Antibody edits against an ester cyclase

Target, ester cyclase from a Chloroflexota bacterium: MSAEENAALVRRYFAECVARLGGPDRDRALALADELLTDDFVMFYNNDTDEEAGHGRTHHKAFLVTHARNFPDDHWTVEALVAEGDTVACRWRIQSKHARTGSSIDVRAADFFRVRDGRLAELRRFLDFKGLDQQKVRPRT

Starting Fv, numbered sequentially along each chain: VH: DVQLKQSGSSLVQPSQSLSVTCTVSGFSMERSSFHWVRQSPGKGLEWLGVIESSGSPYYNAAFISRLSITKDNSKSQVFFKMNSLQARDTAIYYCARSRNYFDVPEGMDYWGQGTSVTVSS VL: DIQVTQTPSSLSASLGGKVTITCKTSQDIEIYLAWYQHKPGKGPRLLIHYTSILQPGIPSRFSGSGSGRDYSFSISNLEPEDIATYYCLQLNSDPTFGGGTKLEIK

All structures and binding changes here come from a computational model assessing predicted interfaces, not from measurement.

1. Problem: What do VH F102G and VH D103A together do to predicted affinity? Solution: They reduce it. In CDR-H3, F102 nestles among target H67, W92, I94, L127 and L132, while D103 forms a salt bridge with target K136. The variant cannot be placed reliably. Losing the ring probably empties a hydrophobic pocket, though this step cannot separate the edits. The starting design remains the parent sequence.

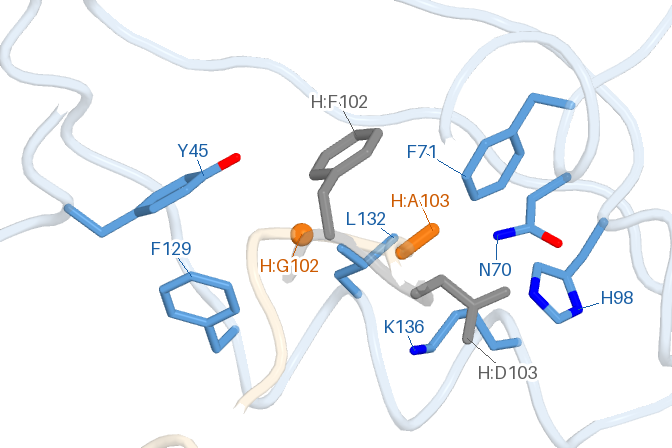
VH F102G and D103A near target F71, L132 and K136, with old side chains gray, new ones orange and target residues blue. Throughout, dashed lines are the polar contacts of just the one model drawn; the discussion ignores those that don't recur across predictions.

2. Problem: Predict the direction in which VH D103G alone shifts affinity. Solution: Neither direction; affinity is likely unchanged, and the edit is not kept. Glycine gives up the salt bridge to target K136 and a backbone hydrogen bond to target N70. These seem dispensable here, which points toward F102G as the costlier edit in step 1.

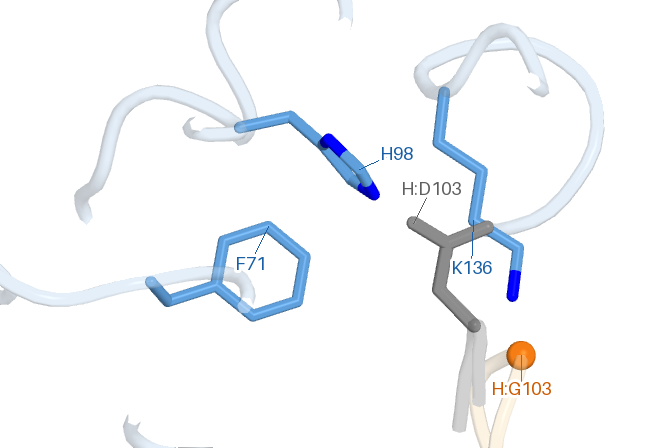
VH D103G beside target F71, H98 and K136.

3. Problem: If the parent sequence acquires VH P57F, which way would binding move? Solution: Probably nowhere. Proline and phenylalanine at this CDR-H2 position both merely graze target R140, so the larger ring apparently finds little to cover. The parent sequence stands.

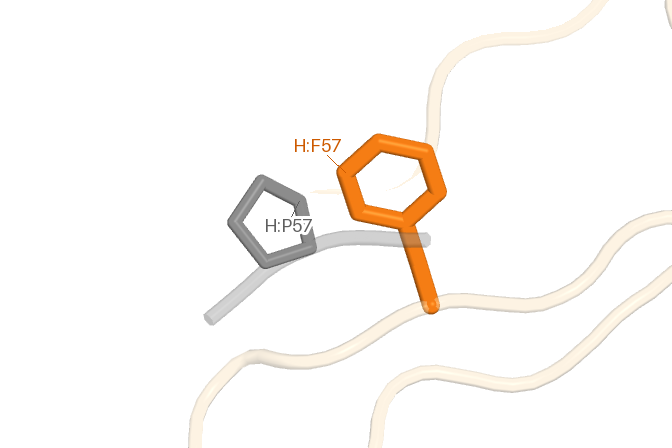
VH P57F, with no target residue close enough to draw.

4. Problem: Does VH S56L strengthen binding? Solution: Yes, in the model it does. The CDR-H2 serine has no lasting contact, whereas leucine just reaches target V137, a suitably nonpolar partner. VL Y32 also gains a hydrogen bond to target T66, while VH Y58 leaves target R140. Leucine's light touch may explain only part of the gain. S56L joins the parent sequence.

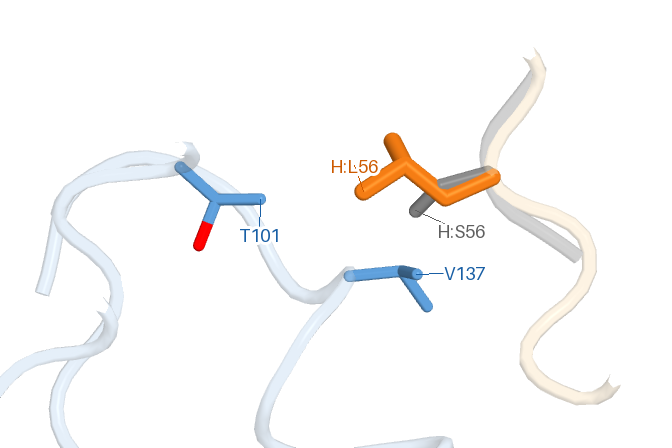
VH S56L near target T101 and V137, with the old binder overlaid on the new pose.

5. Problem: After VH Y101N, how well does the binder bind? Solution: Probably much better than before. The CDR-H3 tyrosine rests against target Y45; asparagine only brushes target Y45, F63 and F129. The pose shifts, bringing VH D103 to target N70 and F71, and VL P56 to target E51. The smaller residue plausibly lets the antibody seat better. Y101N is carried forward.

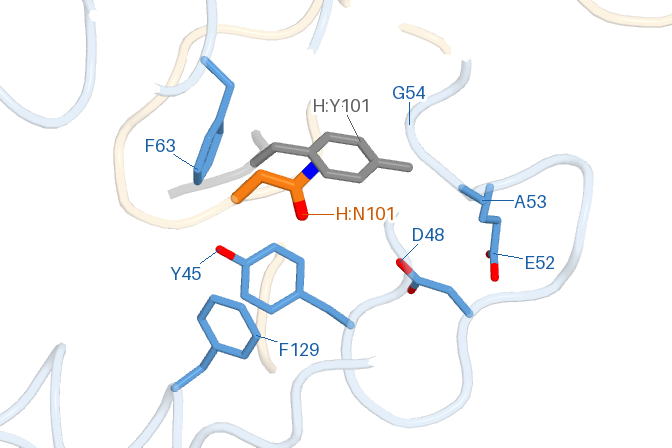
VH Y101N among target Y45, D48, F63 and F129.

6. Problem: What does VH S54K do to predicted affinity? Solution: It reduces it sharply. In CDR-H2, S54 lies against target D133 and hydrogen-bonds to it through the backbone. With lysine, no reliable pose emerges. Despite the acidic partner, a long cation may be too bulky here or repelled by target K136. Serine stays.

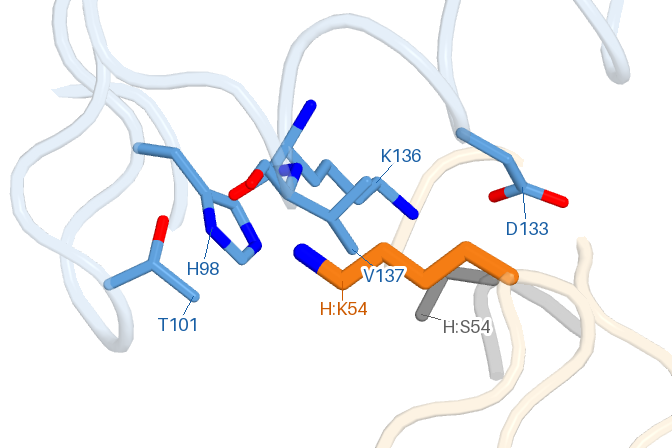
VH S54K near target D133, K136 and V137, with the variant overlaid on the earlier pose.

7. Problem: Predict how VH R31P with VH R99K shifts affinity. Solution: Downward; affinity likely drops a long way. R31 in CDR-H1 forms a salt bridge with target D48 and lies against target F129; proline does neither. In CDR-H3, K99 preserves arginine's bonds to target D48 and the target E52 backbone, but loses its packing against that glutamate. Position 31 looks the greater loss, though neither edit is isolated. Both are dropped.

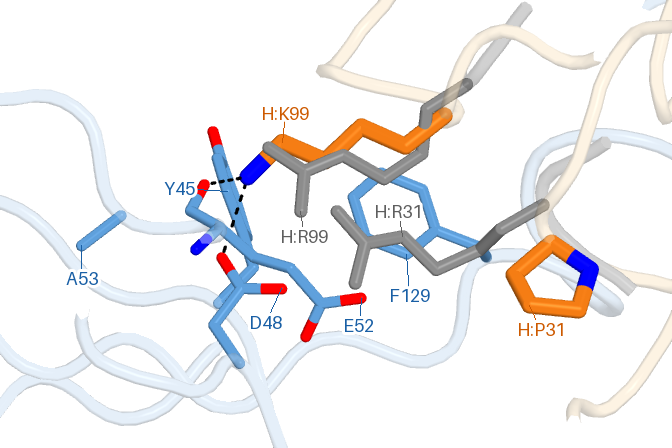
VH R31P and R99K near target D48, E52 and F129.

8. Problem: If the parent sequence acquires VH P105S and VL N92Y, which way would binding move? Solution: Upward, most likely. In CDR-H3, serine gives up proline's faint contact with target T66. In CDR-L3, asparagine's hydrogen bond to target R69 gives way to a backbone hydrogen bond plus tyrosine packing, and aromatic rings suit arginine. VH E52 also gains a salt bridge to target K136. Credit cannot be divided, and both edits are kept.

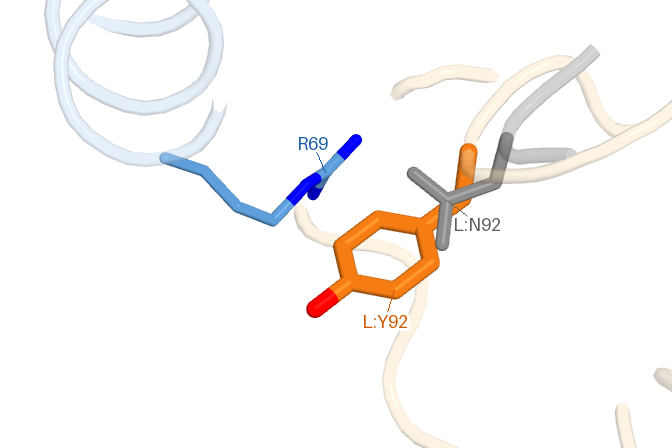
VL N92Y beside target R69.

9. Problem: Does VL Y50H strengthen binding? Solution: No, predicted binding stays about the same. The CDR-L2 tyrosine touches target H59 and A62. Histidine keeps the latter contact and hydrogen-bonds to target T66, but the bridge from VH E52 to target K136 disappears. Gains and losses seem to cancel, and tyrosine stays.

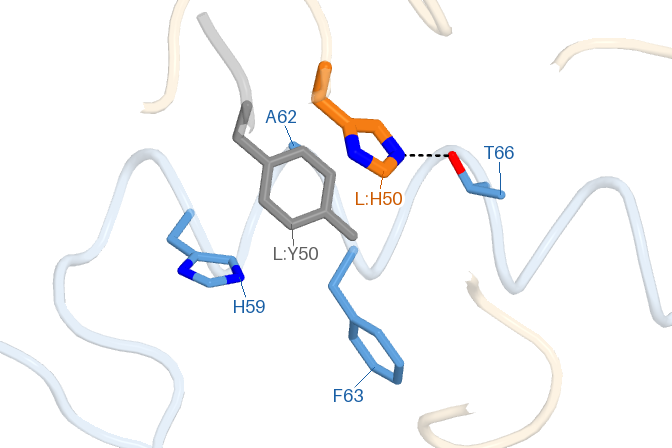
VL Y50H near target H59, A62 and T66.

10. Problem: After VH E30R and VH Y58L, how well does the binder bind? Solution: Probably far less well. E30 in CDR-H1 leans on target F129, whereas arginine finds no stable partner, perhaps repelled by target K130. In CDR-H2, leucine retains tyrosine's contact with target R100, though without an aromatic face. VH L56 also loses target V137. Either edit could be responsible, and neither is kept.

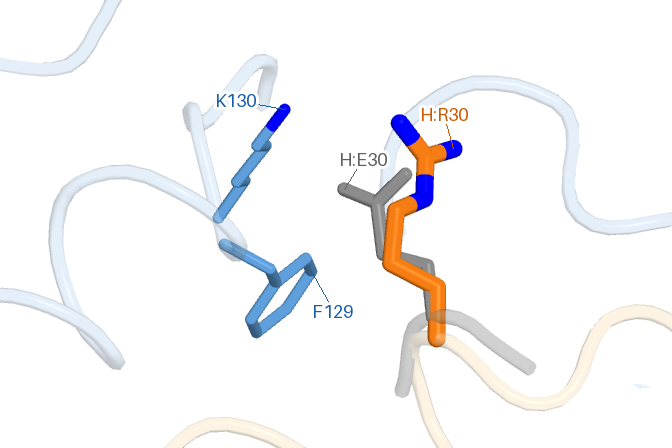
VH E30R near target F129 and K130.

11. Problem: What does VH R31N do to predicted affinity? Solution: It reduces it greatly. Asparagine still touches target F129 but loses the salt bridge to target D48, and the pose shifts. Together with step 7, this suggests that arginine's reach and charge anchor CDR-H1. The parent sequence is unchanged.

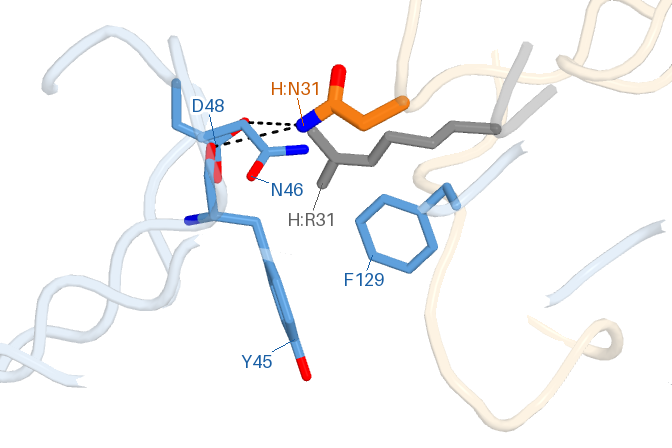
VH R31N near target Y45, D48 and F129.

12. Problem: Predict the direction in which VH V104Y shifts affinity. Solution: Neither direction; it likely holds level. The CDR-H3 valine sits against target F63, T66 and H67, while tyrosine instead hydrogen-bonds to target R100. VH F102 and D103 gain packing with target N70, so the loop may compensate by rearranging. Valine stays.

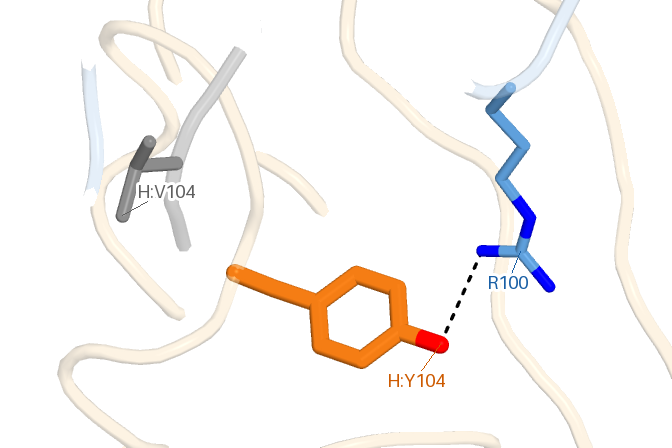
VH V104Y beside target R100, with the old binder overlaid on the new pose.

13. Problem: If the parent sequence acquires VH Y58S and VL P56L, which way would binding move? Solution: Steeply downward, most likely. Serine loses tyrosine's contact with target R100, while leucine in CDR-L2 touches target E51 just as proline does. As in step 10, a large decline accompanies removal of the VH Y58 ring, implicating it without isolating it. Both edits are dropped.

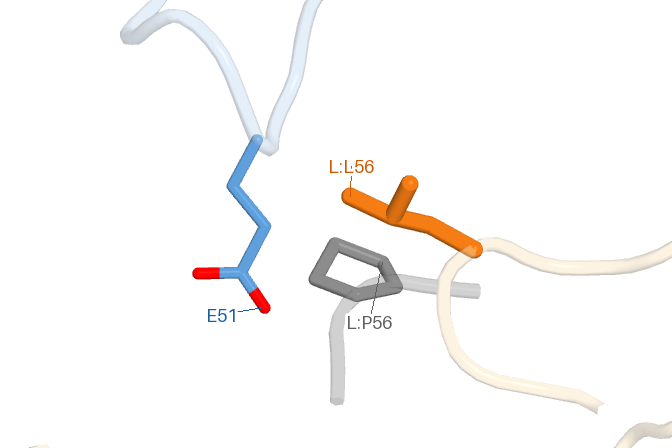
VL P56L beside target E51.

14. Problem: Do VH N100H and VL P56K strengthen binding? Solution: No, modelled binding stays about the same. In CDR-H3, histidine meets target F129 more fully than asparagine does. Lysine keeps proline's contact with target E51 without forming a salt bridge. Meanwhile VH R99 loses its bridge to target E52, possibly offsetting any gain. Neither edit is kept.

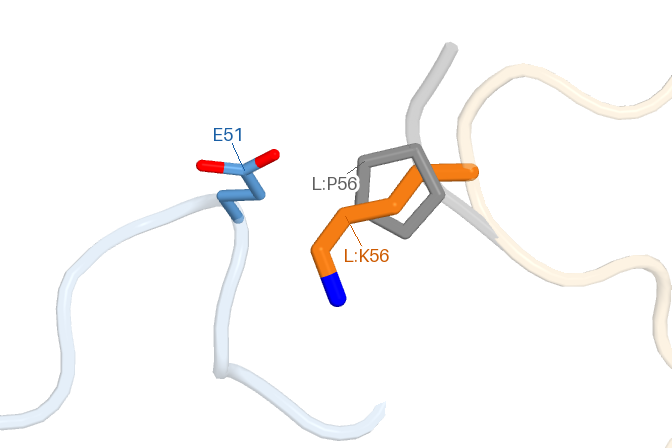
VL P56K beside target E51.

The best design is the one from step 8. It carries VH S56L, Y101N and P105S with VL N92Y, and is predicted to bind far better than the start.

Final sequence: VH: DVQLKQSGSSLVQPSQSLSVTCTVSGFSMERSSFHWVRQSPGKGLEWLGVIESSGLPYYNAAFISRLSITKDNSKSQVFFKMNSLQARDTAIYYCARSRNNFDVSEGMDYWGQGTSVTVSS VL: DIQVTQTPSSLSASLGGKVTITCKTSQDIEIYLAWYQHKPGKGPRLLIHYTSILQPGIPSRFSGSGSGRDYSFSISNLEPEDIATYYCLQLYSDPTFGGGTKLEIK

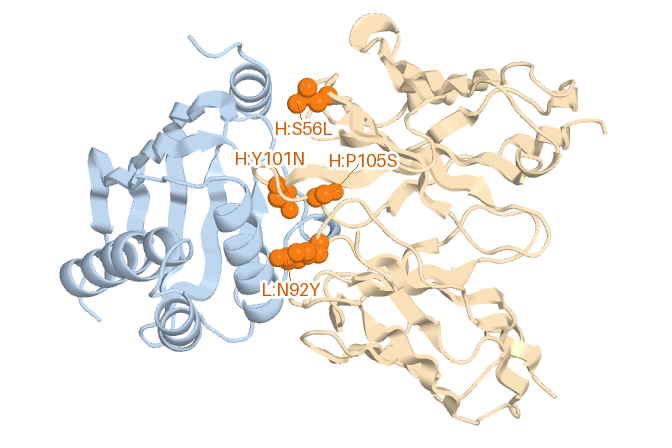
The final complex, with the target pale blue, the binder pale orange and side chains that differ from the start as orange spheres.

The predictions favor arginine at VH 31 for target D48, a small residue at VH 54 against target D133, asparagine over tyrosine at VH 101, and leucine at VH 56 beside target V137. With less certainty, because these positions change only in paired edits, they favor phenylalanine at VH 102 in the hydrophobic pocket, tyrosines at VH 58 and VL 92 against target R100 and R69, serine at VH 105, and keeping VH E30 and R99.

VH 57, 103 and 104 and VL 50 tolerate the single edits tried, without predicted gain. The modelled results argue against shortening VH R31 or placing lysine at VH 54, and more tentatively against stripping the rings from VH F102 and Y58.